Substitutions in a minibinder against an Acinetobacter baumannii AAA family ATPase

The target was an AAA family ATPase from Acinetobacter baumannii, possibly just one domain of the protein. The site lay mainly near its N-terminus, along a strand, the loops on either side and the helix that follows.

Target sequence: MTVFFKKAERKNAKLRLALAGPTGSGKTFTALVLAKGIGGRIAVADTENSSAELYEDLVEFEHANIQPPYTPEKFIEVIKAAEKANFDTLILDSITHEWSGVGGCLEIVDQLTSSTFKGNSWGAWSQLTPRHRKFIDAMLQSSINIIVTMRSKMETIQTND

Starting binder, 63 residues: ESLFDRIGKILKKIQRASDRKNKEEIEALAKELQELLKEYGLDVEIKVDYRLSGNWPIFVFRR

In silico complex, binder last:
């Protein structure tokens, strides 16, 4: 492996905002309000099956319904697509599904535990955890602003300890 | 000054504080933003992530 050094360049920090709250707290609308405050082109990746037309008269945005499976890789692809399309802000509404939705992390671990790891959930988690970390890293390292919505109850300590 | 102007000002301050990796300033600004949104009936918790840790955002924001 050959290492090359190049001149350091200033990087502009991009916003990474997570909105948590109870049902009815207006997380989706708040995300749109914040994105409008940032300015520029707004993309909404919607896993909540929400009626986006309720908001299109209030904030200008482009919208995609994201279909299951809600794998870490699906969300990474969504992030990369928004970057390639030169959006200024991507709203992921909601990342809850990457964890607990159809085809999400919990379901992946259950499948791995019952099949490949034959009851060994520790082994299943060790295989899934890097995939989830890649999704987190994609959000943190993105070239655009990222706003995510999530349910408050996702504060459970299933961390990558 | 409109709500969006006020939001934009706070968000730019957060962006600059993020450039400086000033955790304390970022947290104070996020709280300021939350309070502004509450004045307009929007009661959500806001976290600004300035770390590369994999624990954000799923497992950090709780009430």
């Amino acid at each position: 492996m050959t290492v090359f050094f190049k001149k350091a360049e200033r990087k502009n920090a991009k916003l990474r905002l997570a909105l948590a709250g109870p049902t009815g707290s207006g997380k989706t609308f708040t995300a749109l309000v914040l994105a409008k405050g940032i300015g520029g082109r707004i993309a909404v990746a919607d896993t909540e099956n929400s009626s986006a037309e309720l908001y299109e008269d209030l904030v200008e945005f482009e919208h995609a319904n994201i279909q299951p499976p809600y794998t870490p890789e699906k969300f990474i692809e969504v992030i990369k697509a928004a970057e390639k399309a030169n959006f200024d802000t991507l709203i992921l509404d909601s990342i809850t599904h990457e964890w607990s939705g159809v085809g999400g992390c919990l379901e992946i671990v259950d499948q791995l535990t019952s099949s490949t790891f034959k009851g060994n959930s520790w082994g299943a988690w060790s295989q899934l955890t890097p995939r989830h970390r890649k999704f987190i890293d994609a959000m943190l390292q993105s070239s655009i602003n990222i706003i995510v919505t999530m349910r408050s109850k996702m504060e459970t300590i299933q961390t990558n300890d | 000054e409109s709500l969006f102007d006020r939001i934009g000002k706070i968000l730019k301050k957060i962006q600059r504080a993020s450039d400086r990796k000033n955790k304390e300033e970022i947290e104070a600004l996020a709280k300021e933003l939350q309070e502004l949104l509450k004045e307009y009936g929007l009661d959500v918790e806001i976290k600004v992530d300035y770390r590369l840790s994999g624990n954000w955002p799923i497992f950090v924001f709780r009430r």

All structures were modelled, and each outcome describes a computed shift in binding, with nothing measured.

The starting binder was the first lead. From its first helix, Phe4, Ile7 and Leu11 covered the target's helix between Val33 and Ile38, while Gln15 hydrogen-bonded to the backbone of target Ala13. Binder Leu33 met target Leu34, binder Leu42 met target Phe29, and binder Trp56 lay against target Arg16, Leu17, Ala18 and a hydrophobic patch around Leu140. Each mutant was built on the current lead and compared with it.

L11I/F59T ranked about level with the current lead. In the first helix, Ile11 kept target Leu15 and Ile38 but traded Leu34 for Gly37, so the branched isomer still covered nonpolar surface. Position 59, in the second strand, had no steady contact with either side chain.

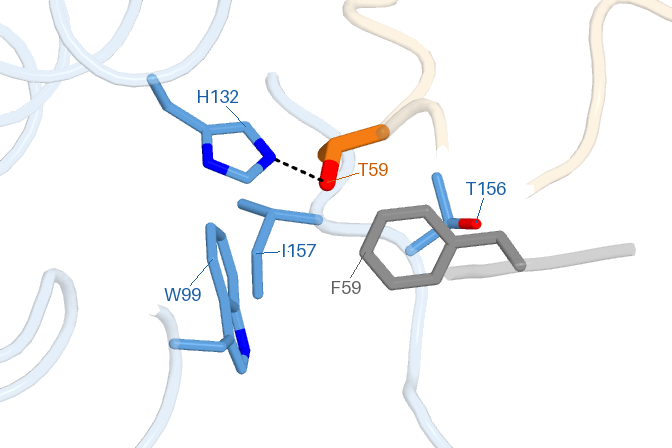
F59T with target Trp99, His132, Thr156 and Ile157, the old binder overlaid on the new pose; the old side chain is gray, the new one orange and target residues blue. These views use one predicted model apiece and draw its polar contacts as dashes; some don't hold up in repeat predictions, and the text doesn't count them.

F4Y left predicted binding essentially unchanged. Tyr4 retained the ring's packing on target Val33 and Lys36 and added Gly37. The pose shifted and the second strand picked up contacts, without a net benefit.

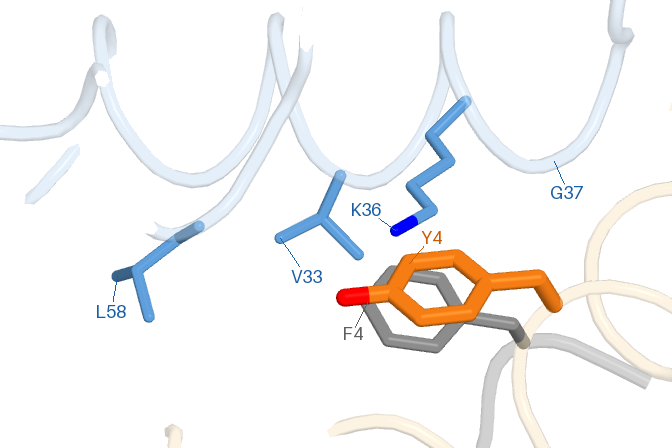
F4Y beside target Val33, Lys36, Gly37 and Leu58.

L33Q/V44L/K47M was far less likely to bind, by the model. Gln33, in the second helix, still met target Leu34, but now with a polar amide against a hydrocarbon. In the first strand, Leu44 only grazed the target, as valine had, and position 47 stayed out of contact. Binder Trp56 lost target Ala18. The polar residue at 33 was a plausible cause, though it was not tested alone.

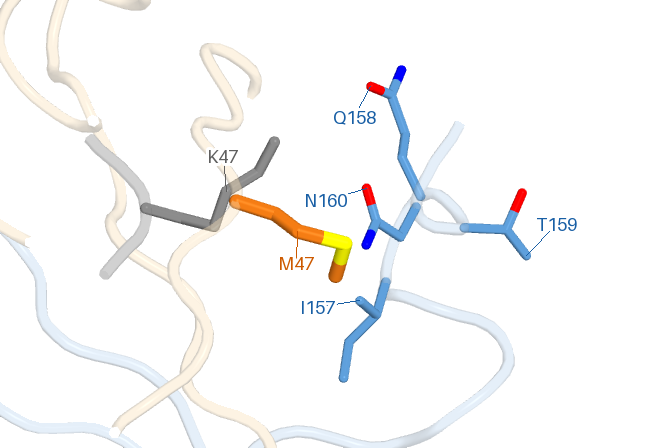
K47M with target Ile157, Gln158, Thr159 and Asn160, the old binder overlaid on the new pose.

R51E made no appreciable difference to the ranking. Neither arginine nor glutamate at this first-strand position held a steady target contact, which probably explained why reversing the charge was tolerated.

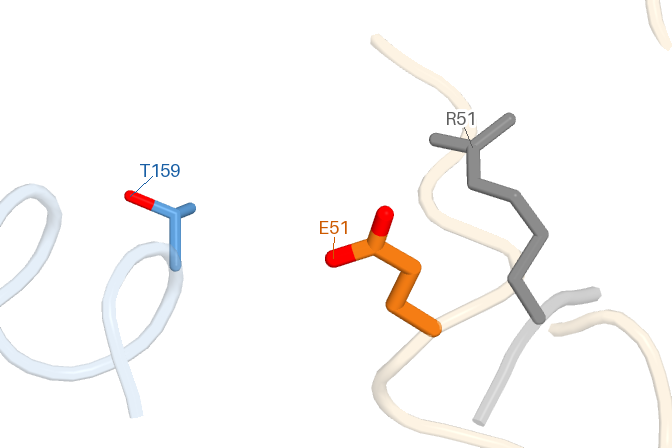
R51E and target Thr159, the old binder overlaid on the new pose.

F4S/R51Q/F59Y came out even in the prediction. Little Ser4 merely brushed target Lys36 and Gly37, giving up the ring's packing, and positions 51 and 59 remained out of steady contact. Binder Trp56 moved off target Arg16, Ala18 and Leu140 onto Ile95. A ring at position 4 thus seemed dispensable in this combination.

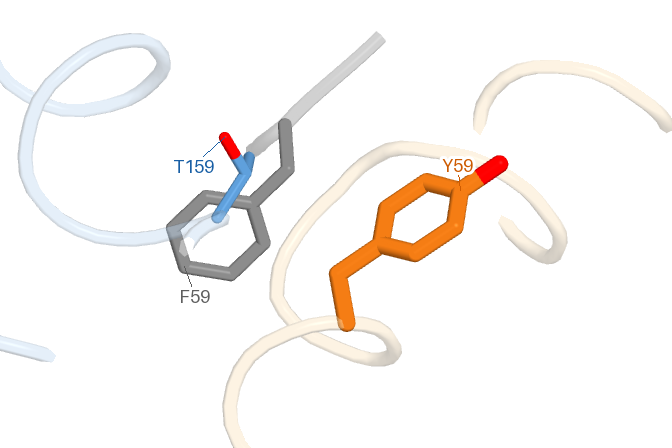
F59Y and target Thr159, the old binder overlaid on the new pose.

L42H/V44I/D49Y ranked alongside the current lead. In the binder's loop, His42 kept leucine's contact with target Phe29. Ile44, previously a marginal contact, packed against target Leu19, Ser25, Lys27 and Thr30. First-strand Tyr49 newly reached target Arg16 and Ala18, forming a backbone hydrogen bond with Arg16. The contacts did not explain why these additions brought no gain.

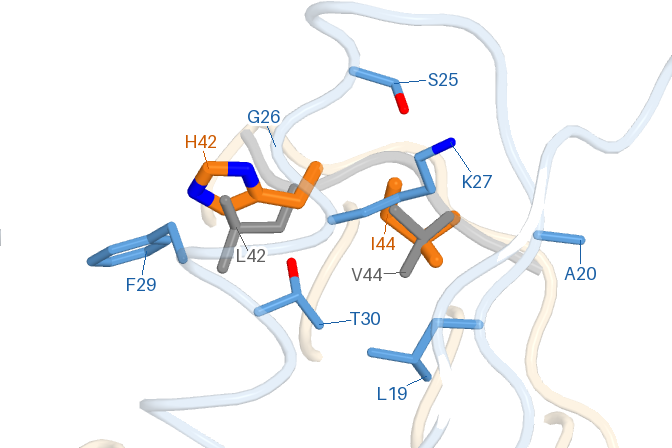
V44I and L42H among target Leu19, Ser25, Lys27, Phe29 and Thr30.

L33S/L37A/G54K was predicted to diminish binding sharply, and the model could not place the binder with confidence. In the current lead, second-helix Leu33 and Leu37 met target Leu34 and, faintly, Thr30, while second-strand Gly54 had no steady contact. Shrinking both leucines may have weakened the binder's hydrophobic core as well as its interface, although replacing the flexible glycine could also have mattered.

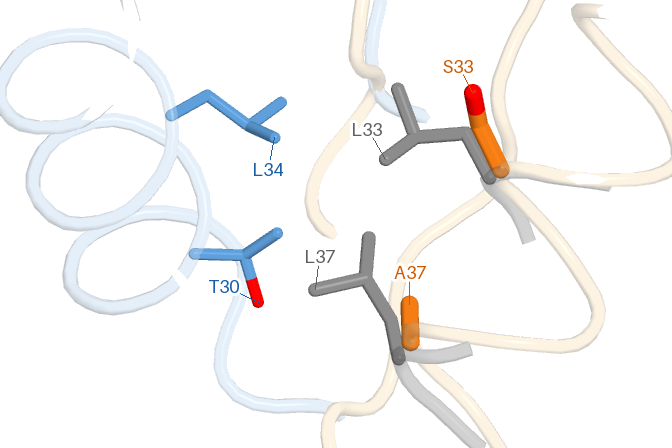
L33S and L37A with target Thr30 and Leu34, the mutant overlaid on the earlier design's pose.

Q15R neither raised nor lowered the ranking appreciably. Arg15 preserved the hydrogen bond to the backbone of target Ala13 and the packing on Ala13 and Leu15, and added Lys14. Both side chains are long hydrogen-bond donors, which probably made them interchangeable against this loop.

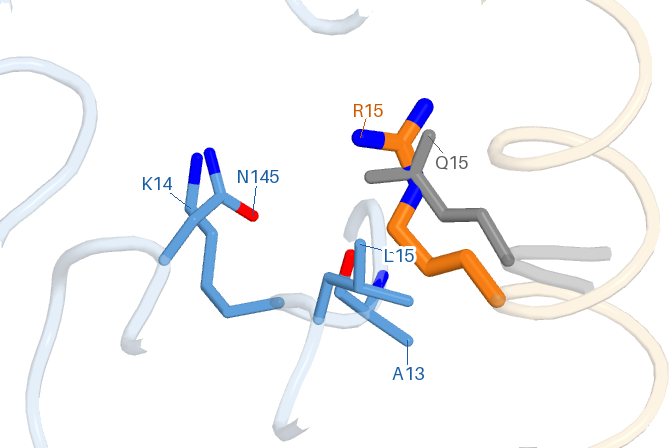
Q15R beside target Ala13, Lys14, Leu15 and Asn145.

I7V/L37P/D49S came out behind in the prediction. The shorter Val7 kept target Leu34 but exchanged Gly37 for Val33. Pro37 lost leucine's faint contact and, lacking a backbone NH, may have distorted the second helix. Ser49 gained a backbone hydrogen bond with target Arg16, but in the shifted pose binder Leu11 left target Leu15 and binder Gln15 lost its bond to target Ala13.

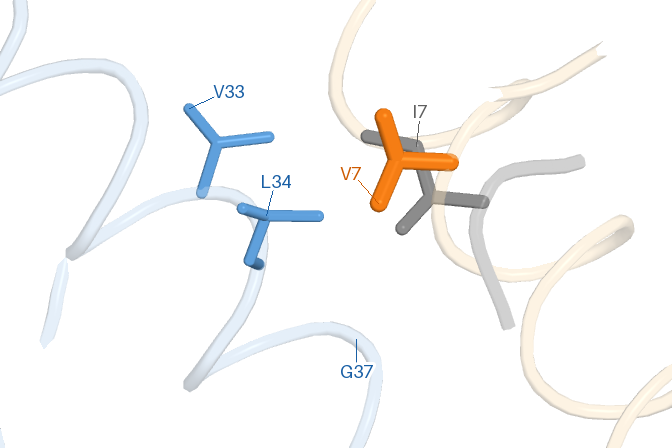
I7V against target Val33, Leu34 and Gly37.

F59Y on its own was predicted to stabilize the complex and became the current lead. Where phenylalanine had made no steady contact, Tyr59 packed on Leu17 and Ala18 of the target's strand in a shifted pose. No hydrogen bond from the hydroxyl appeared, so the benefit may have come from reseating the binder. The same tyrosine had not made these contacts alongside F4S/R51Q, so its effect seemed to depend on context.

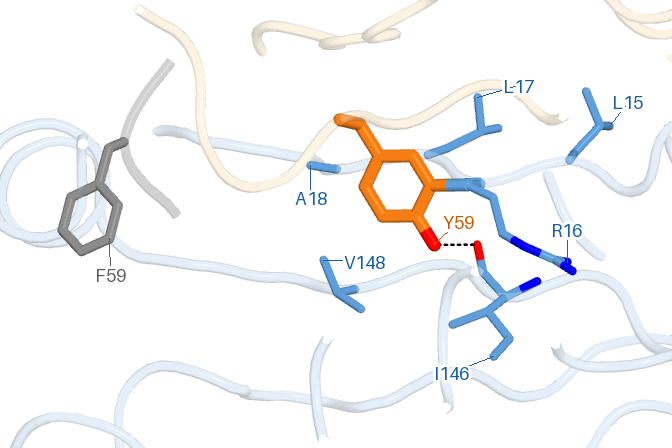
F59Y with target Leu15, Arg16, Leu17 and Ala18, the old binder overlaid on the new pose.

V44A ranked lower than the current lead. In that lead's pose, Val44 had come to rest on target Leu19, Lys27 and Thr30, and alanine lost them all. A methyl group was apparently too small to fill this space, even though binder Phe61 picked up target Leu19.

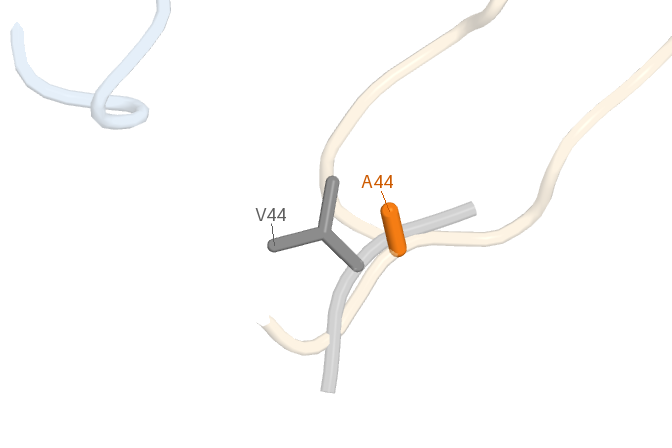
V44A, the old binder overlaid on the new pose, with no target residue near enough to draw.

F4V/Q15L was predicted to destabilize the complex. Val4 kept target Lys36 but lost Val33. Leu15 packed along target Ala13, Lys14 and Leu15, but its side chain could not donate a hydrogen bond. Binder Ile7 and Leu11 also lost contacts with the target's helix. Since serine at 4 and arginine at 15 had been tolerated, the missing bond to target Ala13 was the likelier cause.

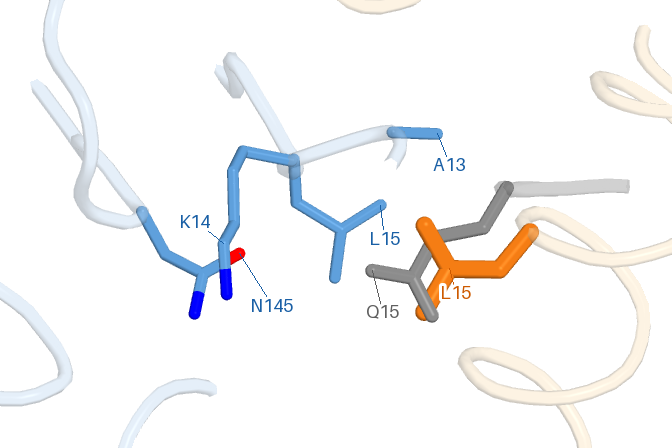
Q15L beside target Ala13, Lys14, Leu15 and Asn145.

L11V/Y59W/R62K was less likely to bind, by the model. Val11 retained target Ile38 but no longer reached Leu15. The bulkier Trp59 sat on target Met150 instead of Leu17 and Ala18, and Lys62, in the second strand, lost arginine's glancing contact with target Thr159. Binder Gln15 also lost its hydrogen bond. Both helix and strand had changed their grip, so no single substitution could be blamed.

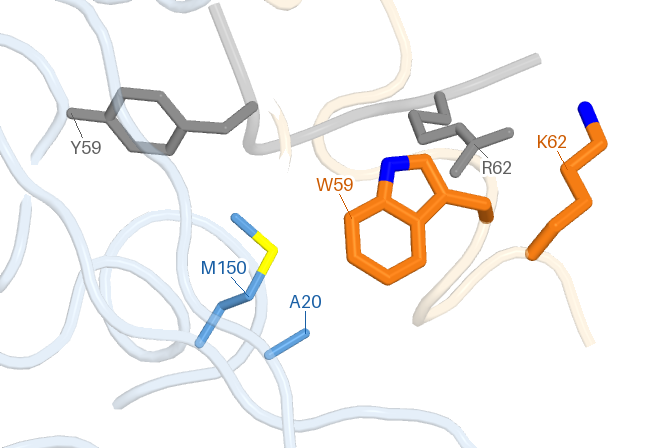
Y59W and R62K with target Ala20 and Met150, the old binder overlaid on the new pose.

P57I/R62V was predicted to boost binding greatly and became the current lead. Pro57 had only skimmed target Arg16, whereas Ile57 packed on target Leu140. Val62 left target Thr159, formed a backbone hydrogen bond with Ala20 and packed on Ser25 and Lys27. Between them, binder Ile58 gained backbone hydrogen bonds with target Arg16 and Ala18, so the second strand now paired with the target's strand. Proline interrupts such pairing, while β-branched isoleucine and valine favor strands. That probably explained the gain, though their separate shares were unknown.

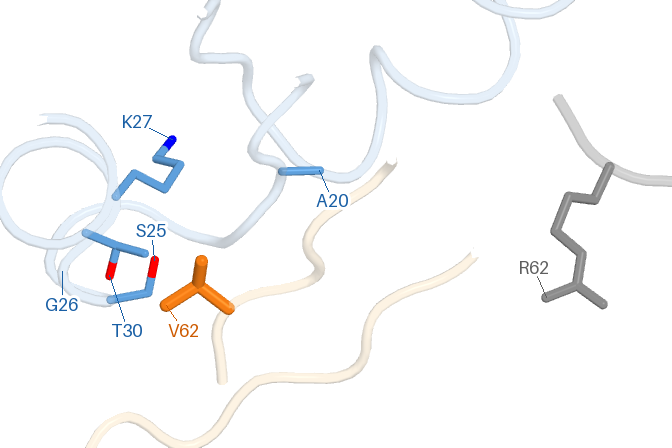
R62V with target Ala20, Ser25, Gly26, Lys27 and Thr30, the old binder overlaid on the new pose.

R51Q/V60I had no clear effect on predicted binding. Arg51 now packed on target Leu140, which the shorter glutamine hardly reached. Ile60, in the paired strand, kept valine's backbone hydrogen bonds with target Ala18 and Ala20 and its packing on Leu19. Either β-branched residue seemed to serve.

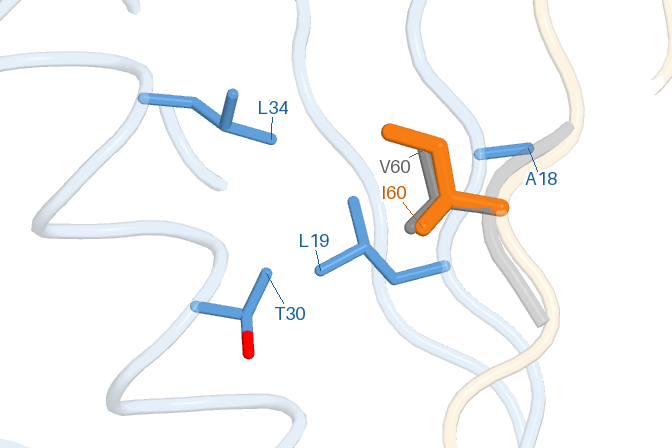
V60I among target Ala18, Leu19, Thr30 and Leu34.

L33F/R51Y came out behind the current lead in the prediction. Phe33 still met target Leu34, while Tyr51 lay on target Thr159 instead of Leu140. Binder Leu42 lost target Phe29, and binder Val62 lost target Lys27. The larger ring at 33 may have crowded its neighbors, but the tyrosine could not be ruled out.

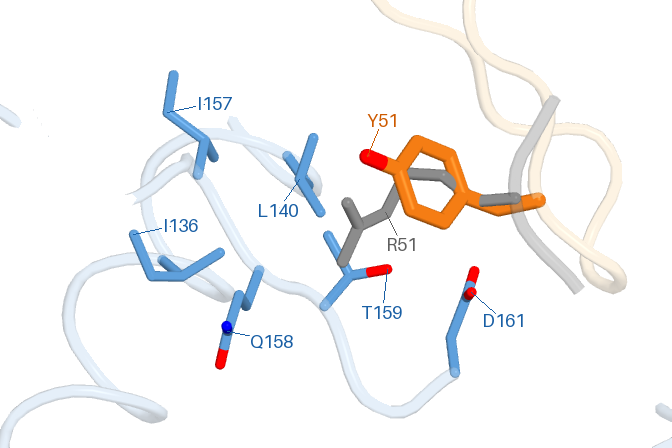
R51Y with target Ile136, Leu140, Ile157 and Thr159.

L42F/R51Q/R63N ranked higher and became the current lead. Leu42 had reached only target Phe29, whereas Phe42 also covered Thr30 and Val33. Gln51 had no steady contact, terminal Asn63 brushed target Ser25 as arginine had, and binder Tyr59 lost a contact with target Met150. The broad ring on the target's largely nonpolar helix face was the likeliest contributor, although it was not tested alone.

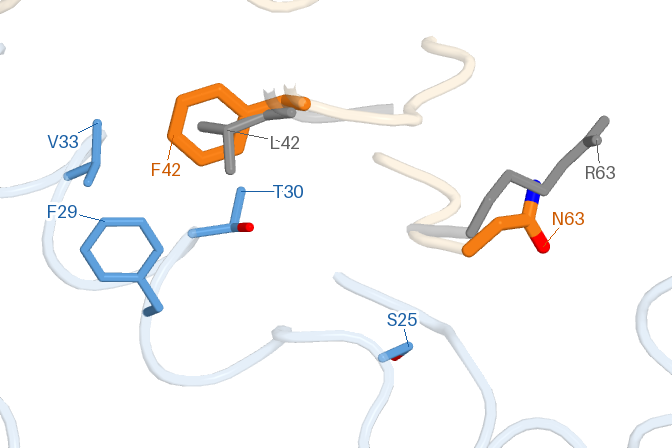
L42F and R63N with target Ser25, Phe29, Thr30 and Val33.

The best design overall carried L42F/R51Q/P57I/F59Y/R62V/R63N. It ranked far higher than the starting binder, with a confidently predicted interface.

Final sequence: ESLFDRIGKILKKIQRASDRKNKEEIEALAKELQELLKEYGFDVEIKVDYQLSGNWIIYVFVN

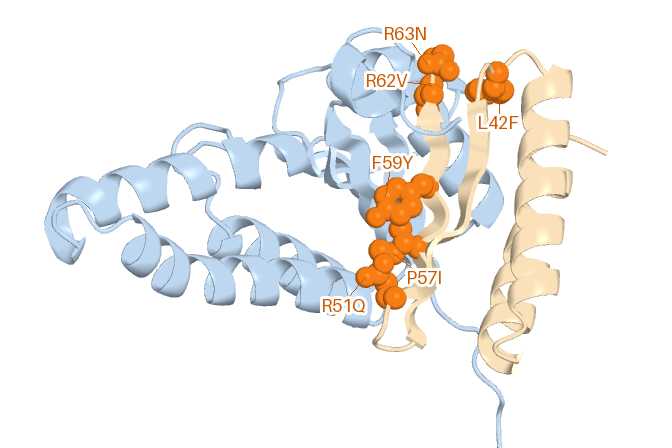
The whole final complex, with the target pale blue, the binder pale orange and side chains that differ from the start as orange spheres.

Above all, the predictions favored a binder strand paired backbone to backbone with target Arg16, Ala18 and Ala20, through binder positions 58, 60 and 62. That strand did best with β-branched hydrophobic residues at 57, 58, 60 and 62 and tyrosine at 59. Against the target's helix and nearby Leu15, the predictions favored Ile7, leucine or isoleucine at 11, Leu33 and Phe42. Position 15 suited a long hydrogen-bond donor for target Ala13, and position 44 needed more bulk than alanine. Positions 4 and 51 accepted several side chains. Things to avoid, mostly inferred from combined substitutions, were proline in the pairing strand or second helix, smaller residues at 7, 11 or 37, leucine at 15, tryptophan at 59, and polar or bulkier replacements for Leu33.